Biochemist: The target is an Fe-S cluster protein from Gemmatimonadota, and the binder is a minibinder.
Target sequence: MTVPYSTAIAEHFRRPRNYGPLPNATANAEGVNPLCGDRVRVAILVDADGAIADARFTANACAICVASASLLTERLRGMSRDDASRLTDEDALMMLGGGVPAARKRCGTLPVEALRRAVRSLDQAEDGRGRA
Starting binder sequence: SDSEEAARFLRNLKKDAAEQYRDARNGLVTREEFLSFFEYYRQEVREIVRESSDPEDPEERREVIQKIIRLLAMFERFLAAAQ

This is the structural model for those sequences.
Amino acid sequence: MTVPYSTAIAEHFRRPRNYGPLPNATANAEGVNPLCGDRVRVAILVDADGAIADARFTANACAICVASASLLTERLRGMSRDDASRLTDEDALMMLGGGVPAARKRCGTLPVEALRRAVRSLDQAEDGRGRA
Amino acid sequence: SDSEEAARFLRNLKKDAAEQYRDARNGLVTREEFLSFFEYYRQEVREIVRESSDPEDPEERREVIQKIIRLLAMFERFLAAAQ
Repeated sequence: MTVPYSTAIAEHFRRPRNYGPLPNATANAEGVNPLCGDRVRVAILVDADGAIADARFTANACAICVASASLLTERLRGMSRDDASRLTDEDALMMLGGGVPAARKRCGTLPVEALRRAVRSLDQAEDGRGRA
Repeated sequence: SDSEEAARFLRNLKKDAAEQYRDARNGLVTREEFLSFFEYYRQEVREIVRESSDPEDPEERREVIQKIIRLLAMFERFLAAAQ
């Protein structure tokens, strides 16, 4: 028996958490799937301790992508930027709880791809500093 | 606001339905899967239309609803042709 979306995906699609702009974001980036045109922008605010104090997203995208971004931004709050940089595509798919068809895998990973791009931009800005 | 959240949902629902239709036309979705998505979108549209019978609903929102209804007519034709 095939079902359209899991309860978790349907809930986060209908009522996404952390949807909207993030004023004074420390970093943000857009993920674009050129094959279907899905777009997601993930924005984070990193505090002086290196923790993600706030995370928001906007999207013009399918249900799986929206749900993935909603779940991701919930997870990011309180996480260190270093731990966030280590989130994998598989971590994103696991947050969705399964039921993502192989053909739609990129929908599920697009938000974590955008996150990694945002975090890399912070790392690049810090490359010119000495490290202990 | 509730109105902004509803408009956002409708835009993403339209995007989702269009992607499923495209995938079906490209042979990436089984007939059983496509039927389950069609039923899901039908149910969501019926609920939205019931809620949107309020004359104060924004015109933009009603336009997106109509686009989704037209897309679902394409779903029906696709299912009939695939018989």
The structures and the binding outcomes we discuss are all computed; none has been measured.

The first variant carries three substitutions: Q to I at position 20 in helix 1, and F to Y at position 37 and S to A at position 52, both in helix 2. I need a binder at least as good as the starting design. Does this one clear that bar?

Structural biologist: Yes, and it is predicted to surpass it, so all three substitutions carry forward into the current lead. Binder F37 lies against target P4 and Y5. Y37 keeps both contacts and adds a hydrogen bond to target R104, probably because tyrosine offers a polar hydroxyl on a similar ring. Q20 only grazes Y5 and R104, while I20 rests firmly on R104. Position 52 has no lasting contact before or after. Elsewhere, binder E51 gains a salt bridge with target R14, while E19 and D23 lose theirs with R104. The three changes come together, so none can claim the gain alone.

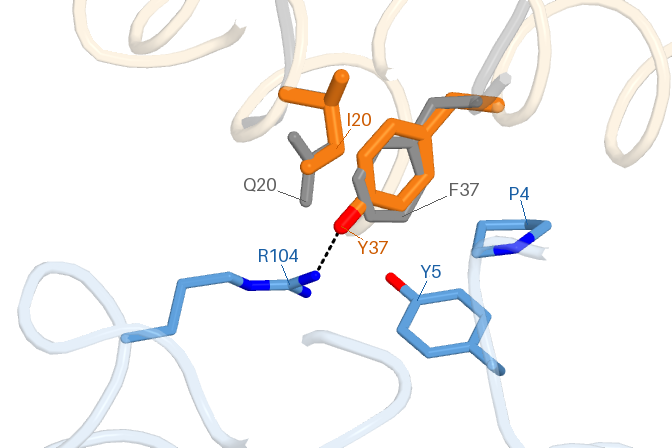
Close-up of F37Y and Q20I near target P4, Y5 and R104, with the old side chains in gray, the new ones in orange and the target's residues in blue. Throughout, dashed lines are the polar contacts of just the one model drawn; only those that persist from model to model count as bonds in the text.

Biochemist: Next, N to Q at position 12 in helix 1, together with E to L at position 51 in helix 2. Tag this variant against the current lead: better, worse or tie?

Structural biologist: Worse, and by a large margin, according to the predictions. The lead stays as it is. In the lead, N12 sits against target F13 and V66 and hydrogen-bonds to the backbone of A61, while E51 forms the salt bridge with R14. The model finds no trustworthy bound arrangement for the variant, so there are no new contacts to read. Leucine cannot replace E51's charge, and glutamine is longer than asparagine. Either change could be harmful, and this variant cannot separate them.

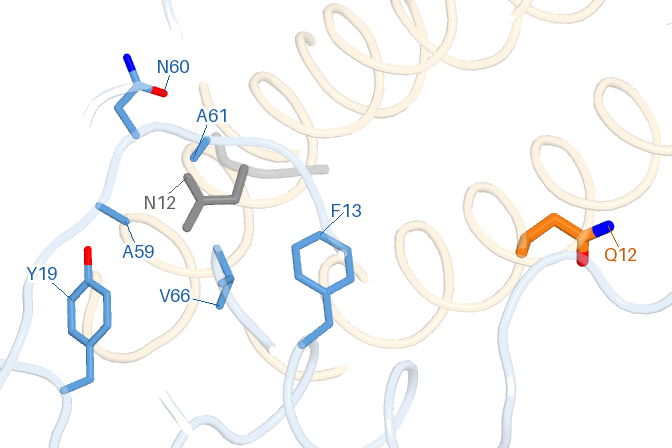
Close-up of N12Q, with the variant laid onto the earlier design's pose, near target F13, Y19, A59, N60, A61 and V66.

Biochemist: Position 12 again, this time N to G, paired with E to A at position 19, also in helix 1. Is predicted binding to the target enhanced?

Structural biologist: No, it is predicted to be greatly diminished, and neither substitution is kept. N12's hydrogen bond to the A61 backbone disappears, and G12 makes only glancing contact with F13 and A61. E19 rests on target C36, though its negative charge is close to that of D38; A19 reaches nothing steadily. Binder R8 gains hydrogen bonds to the backbones of F13 and R14, but K15 loses one to the C36 backbone and Y37 loses its bond to R104. Glycine has no side chain with which to replace asparagine's contacts, which probably contributes to the drop.

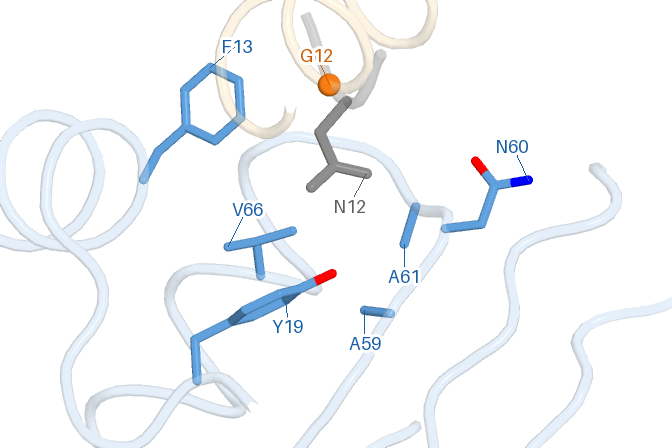
Close-up of N12G near target F13, Y19, A59, N60, A61 and V66.

Biochemist: Now three together: N to Q at position 12, K to Y at position 15, and S to Q at position 36. The first two are in helix 1, the third in helix 2. How would you characterise their impact on the bound state?

Structural biologist: The bound state is predicted to be strongly destabilised, and the lead is unchanged. Q12 keeps its contact with F13 but loses V66 and the hydrogen bond to the A61 backbone. K15 hydrogen-bonds to the C36 backbone and lies against D38 and A61; Y15 lies against N60 and A61 instead. S36 brushes T2, V3 and P4, and Q36 brushes only P4. Y37 also loses its hydrogen bond to R104, while E19 shifts from C36 to C62. The lost polar contacts offer a plausible reason, but the three substitutions cannot be told apart.

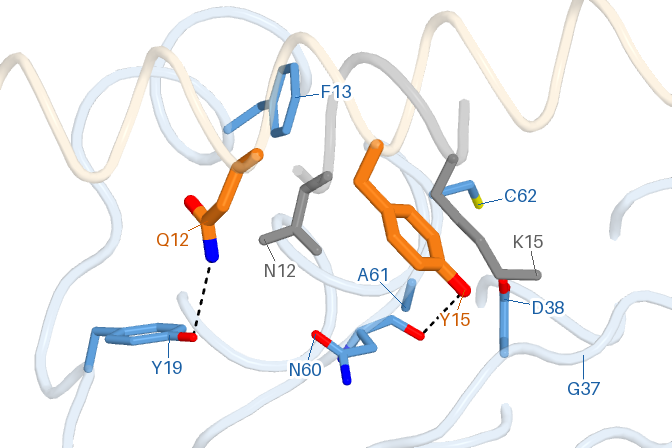
Close-up of N12Q and K15Y near target F13, Y19, G37, D38, N60, A61 and C62.

Biochemist: What about K to E at position 15, with S to G at position 36? I need something at least as good as the current lead. Does this variant clear that bar?

Structural biologist: No, it is predicted to fall far short, and the lead stands. K15 offers a positive charge beside target D38, along with its hydrogen bond to the C36 backbone and its contact with A61. Glutamate would bring a negative charge towards D38, so repulsion is a likely part of the problem. No reliable bound arrangement emerges, which leaves that as an inference. S36 has only light contacts to lose, but its change to glycine is not tested separately here.

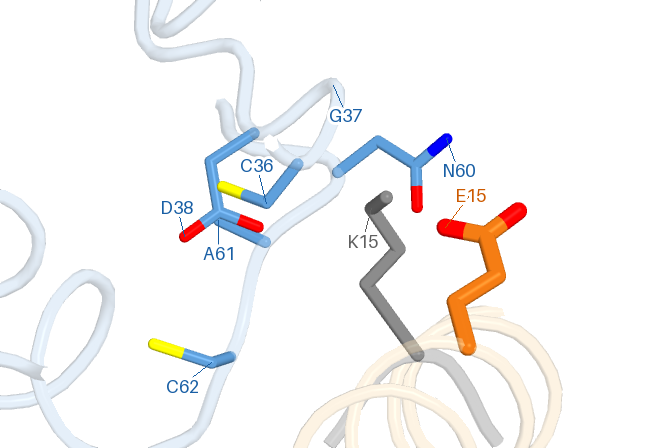
Close-up of K15E, with the variant laid onto the earlier design's pose, near target C36, G37, D38, N60, A61 and C62.

Biochemist: Then E to Q at position 19 in helix 1, with Q to E at position 43 in helix 2. Better, worse or tie?

Structural biologist: A tie, as predicted, and the lead keeps its original residues. E19 rests on C36 with its charge near D38. Q19 touches C36, D38, C62, R104 and C107, but all lightly. Removing the like charge may offset the looser contact. Position 43 has no steady target contact with either residue. Nearby, K15 exchanges its hydrogen bond to the C36 backbone for one to the G37 backbone and moves from D38 to G37. S36 gains a hydrogen bond to the T2 backbone, and I20 loses its firm contact with R104.

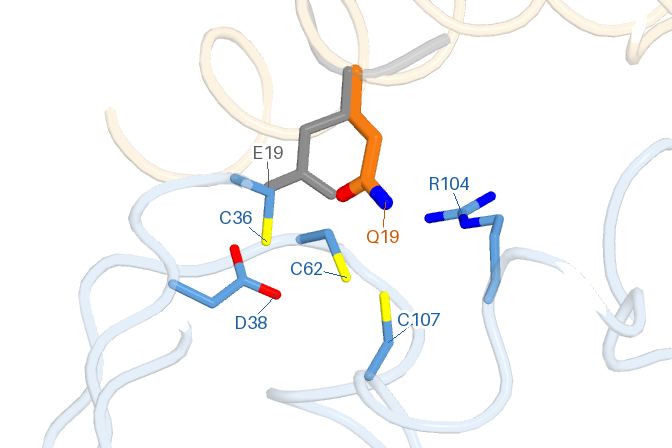
Close-up of E19Q near target C36, D38, C62, R104 and C107.

Biochemist: Next, K to V at position 15, with P to I at position 55 in a loop. Is binding to the target enhanced?

Structural biologist: Yes, it is predicted to be enhanced, and both substitutions join the current lead. K15 gives up its hydrogen bond to the C36 backbone and its contact with D38. V15 lies against N60 and A61. A compact, nonpolar side chain probably suits A61 without needing a polar partner. Position 55 touches nothing steadily before or after, so the contacts point towards position 15, although neither change is tested alone. R8 also gains a hydrogen bond to the R14 backbone, despite its positive charge now being close to R14's. E19 adds contact with C62, and I20 loosens from R104.

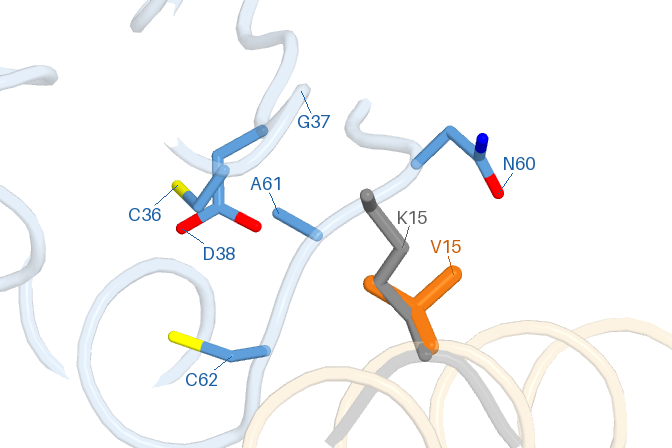
Close-up of K15V near target C36, G37, D38, N60, A61 and C62.

Biochemist: Two more in helix 1: R to I at position 8 and D to W at position 16. How would you characterise their impact on the bound state?

Structural biologist: The bound state is predicted to be strongly destabilised, so neither is adopted. In the lead, D16 hydrogen-bonds to target Y5 and to the A63 backbone, touches Y5 and C62, and forms a salt bridge with R104. R8 hydrogen-bonds to the R14 backbone and lies against P16 and Y19. The variant yields no dependable bound arrangement. Tryptophan is bulky and uncharged, so it cannot replace the salt bridge to R104. That is a likely contributor, but the change at position 8 may matter too.

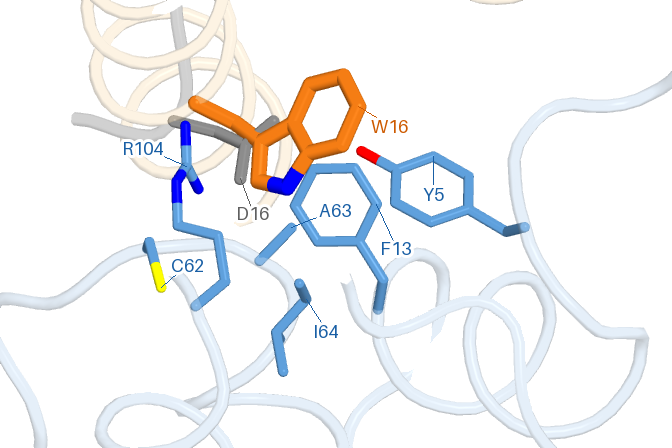
Close-up of D16W near target Y5, F13, C62, A63, I64 and R104.

Biochemist: Position 8 again, now R to N, with A to L at position 7 beside it. Does this variant at least match the current lead?

Structural biologist: Yes, it is predicted to match it, but not to improve on it, so the lead keeps A7 and R8. N8 retains contact with Y19 but loses P16 and the hydrogen bond to the R14 backbone. It also removes a positive charge from beside R14. Position 7 has no steady contact either way. Binder R11 now hydrogen-bonds to Y19 and to the A59 backbone, which may compensate for what R8 gave up.

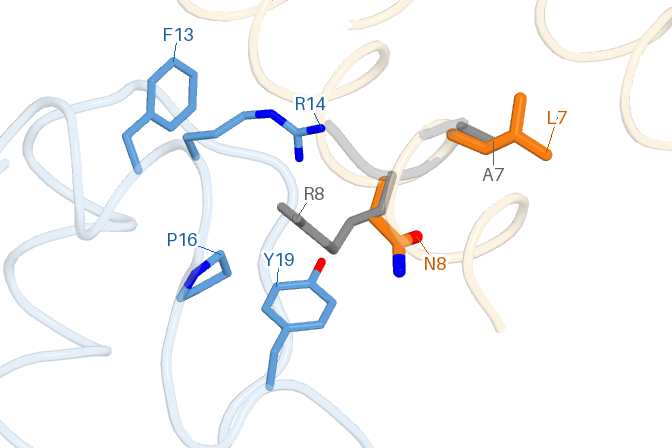
Close-up of R8N and A7L near target F13, R14, P16 and Y19.

Biochemist: Three substitutions now: F to V at position 9 and I to L at position 20 in helix 1, and Y to R at position 37 in helix 2. Which tag fits: better, worse or tie?

Structural biologist: Worse, with a large predicted drop, and none is kept. F9 covers F13 and R14, I20 only grazes Y5 and R104, and Y37 lies on P4 and Y5 while hydrogen-bonding to R104. No convincing bound arrangement is found for the variant. Arginine at position 37 would lose the aromatic ring and bring a positive charge towards R104, a plausible source of repulsion. Valine also offers less surface than phenylalanine at position 9, so the blame cannot be assigned to one change.

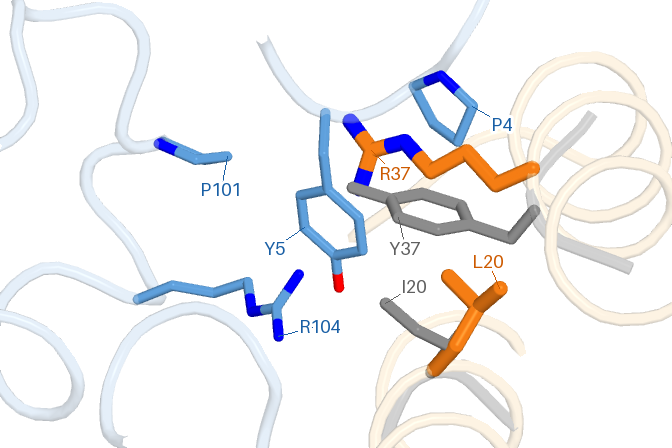
Close-up of Y37R and I20L, with the variant laid onto the earlier design's pose, near target P4, Y5, P101 and R104.

Biochemist: Consider D to Q at position 2 in helix 1 and E to A at position 39 in helix 2. Is binding enhanced?

Structural biologist: No, it is predicted to be essentially unaltered, and the lead keeps D2 and E39. Neither position holds a steady target contact before or after the change. With no contact gained or lost, the flat result is unsurprising.

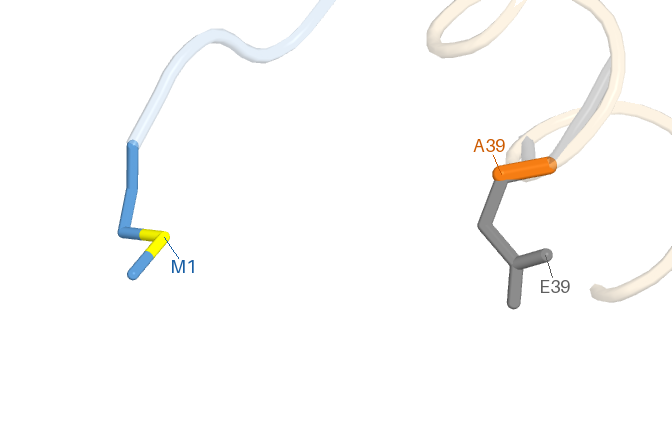
Close-up of E39A near target M1.

Biochemist: And I to V at position 20 in helix 1, with L to I at position 28 in a loop? How do they affect the bound state?

Structural biologist: The bound state is predicted to be unaltered, and neither substitution is adopted. I20 lightly touches Y5 and R104; V20 lightly touches R104 alone. Position 28 brushes A103 with either residue. These are swaps between similar nonpolar side chains at the margin of the interface, which probably explains the small effect.

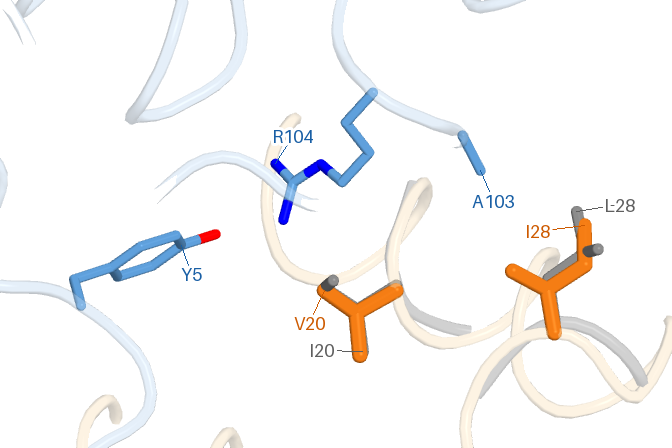
Close-up of I20V and L28I near target Y5, A103 and R104.

Biochemist: Now R to H at position 8 in helix 1, with E to Y at position 39 and I to Y at position 48, both in helix 2. Does it do at least as well as the current lead?

Structural biologist: No, it is predicted to fall far short, and the lead is retained. H8 gains a hydrogen bond to Y19 and stays against it, but loses P16 and the bond to the R14 backbone. Y48 now lies against R14, which I48 only grazes, and position 39 still makes no steady contact. R11 gains hydrogen bonds to Y19, N60 and the A59 backbone, while V15 loses N60. With so many gains, the contacts do not explain the size of the drop.

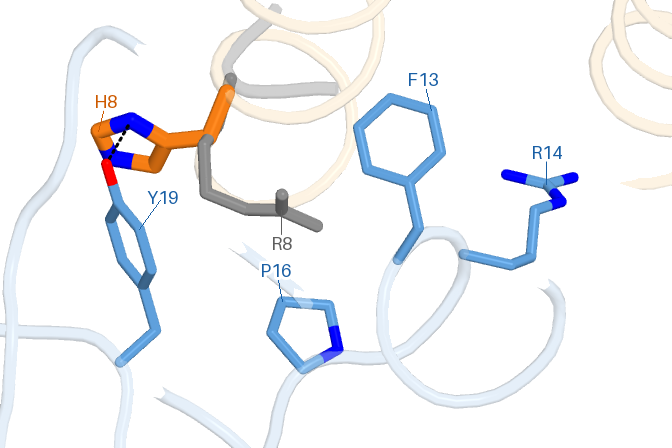
Close-up of R8H near target F13, R14, P16 and Y19.

Biochemist: Back to helix 1: F to Y at position 9 and D to H at position 16. Better, worse or tie?

Structural biologist: Worse, by prediction, though the drop is less severe than the largest ones. The lead keeps F9 and D16. Y9 still covers F13 and R14. H16 touches Y5, F13, C62 and A63 and keeps a hydrogen bond to the A63 backbone, but loses the one to Y5 and the salt bridge with R104. Histidine lacks aspartate's negative charge, a likely part of the cost. E19 picks up a salt bridge with R104, but R22's positive charge comes close to the same residue. R8 loses its bond to the R14 backbone, Y37 its bond to R104, and Y40 its contact with Y5.

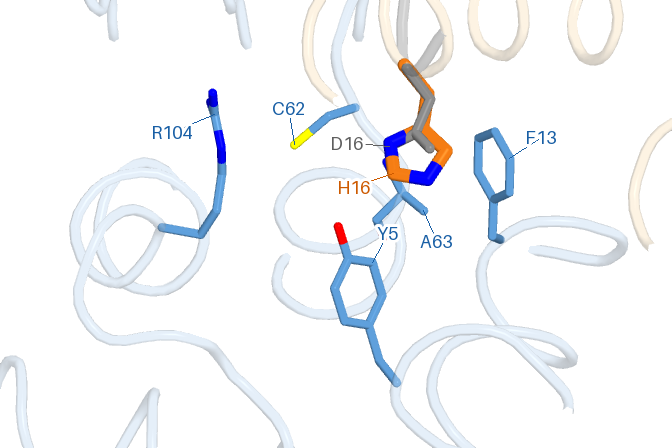
Close-up of D16H near target Y5, F13, C62, A63 and R104.

Biochemist: Then F to L at position 9 and E to I at position 19, both in helix 1. Is binding enhanced?

Structural biologist: No, it is predicted to be essentially unaltered, so the lead stays put. L9 still covers F13 and R14. I19 keeps C36 and C62, adds R104, and removes the negative charge near D38. Around them, V15 gains C62, R22 hydrogen-bonds to the L35 backbone, and E44 forms a salt bridge with R14. Against that, N12 loses V66 and Y37 loses its hydrogen bond to R104. The gains and losses may balance out.

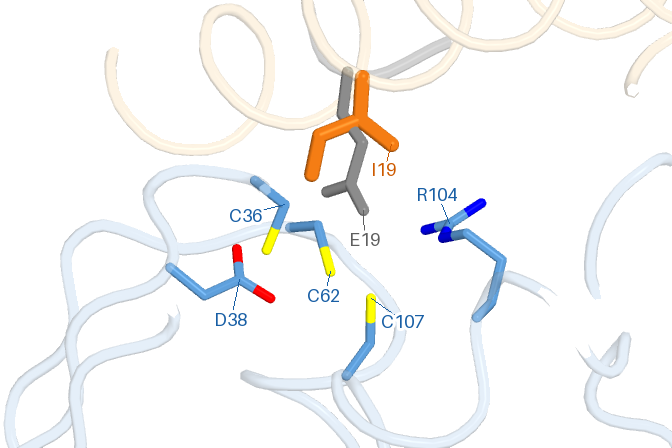
Close-up of E19I near target C36, D38, C62, R104 and C107.

Biochemist: What of S to A at position 3 and D to L at position 23 in helix 1, with S to A at position 36 in helix 2? How would you characterise their impact on the bound state?

Structural biologist: The bound state is predicted to be unaltered, and none of the three is adopted. Position 3 has no steady contact either way. D23 only grazes R104, while L23 lies against it. A36 rests on T2, where S36 only brushes T2 and P4. E19 also gains a salt bridge with R104, but R8 loses its hydrogen bond to the R14 backbone. That loss may offset the new contacts.

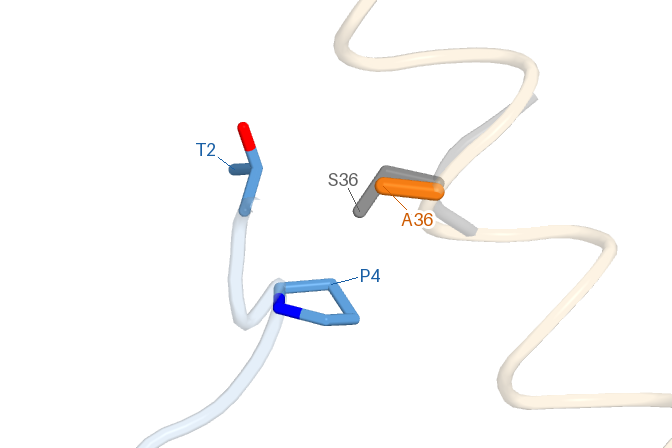
Close-up of S36A near target T2 and P4.

Biochemist: Which design is the overall best, then?

Structural biologist: The current lead, carrying Q20I, F37Y, S52A, K15V and P55I. It is predicted to be far better than the starting design, with a confident modelled interface.
Final binder sequence: SDSEEAARFLRNLKVDAAEIYRDARNGLVTREEFLSYFEYYRQEVREIVREASDIEDPEERREVIQKIIRLLAMFERFLAAAQ

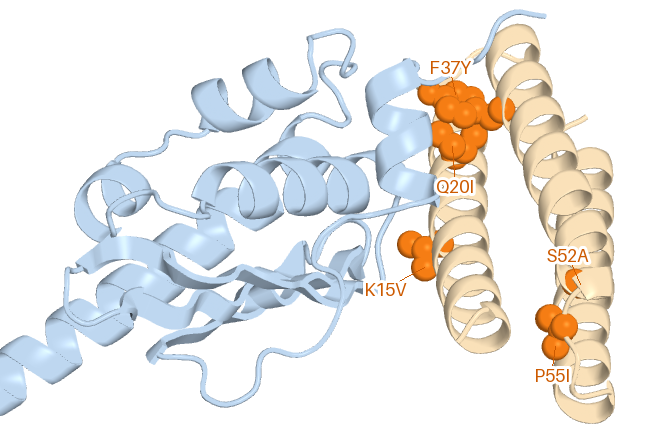
The whole final complex, with the target in pale blue, the binder in pale orange, and the side chains that differ from the start shown as orange spheres.

Biochemist: So what does this target want from a binder?

Structural biologist: The predictions favor a helix 1 that presents N12, V15 and D16 together. N12 pairs a hydrogen bond to the A61 backbone with contact to F13 and V66; every variant that changes it, to Q or G, is far worse, though always alongside another change. Position 15 favors a small nonpolar side chain against N60 and A61. Acid there looks risky near D38, and tyrosine fails in company with other changes. Position 16 favors an acid that can reach Y5, the A63 backbone and R104; W and H both accompany losses.

Position 9 wants a nonpolar side chain large enough to cover F13 and R14. Leucine appears tolerated, while valine and tyrosine occur only in losing combinations. In helix 2, position 37 favors a tyrosine against P4 and Y5, with its hydrogen bond to R104, and a positive charge there is best avoided. Y40 supports the same patch but is never varied. E51 offers a negative charge to R14 and R15, and its one replacement, leucine, comes with a large loss.

Other positions are more forgiving. Position 19 accepts E, Q or I in tied variants, and position 20 accepts I or V. Position 8 tolerates N in one tie, but I and H appear in much weaker combinations, so its needs remain unclear. Changes at positions without target contact, such as 2 and 39, offer little predicted return.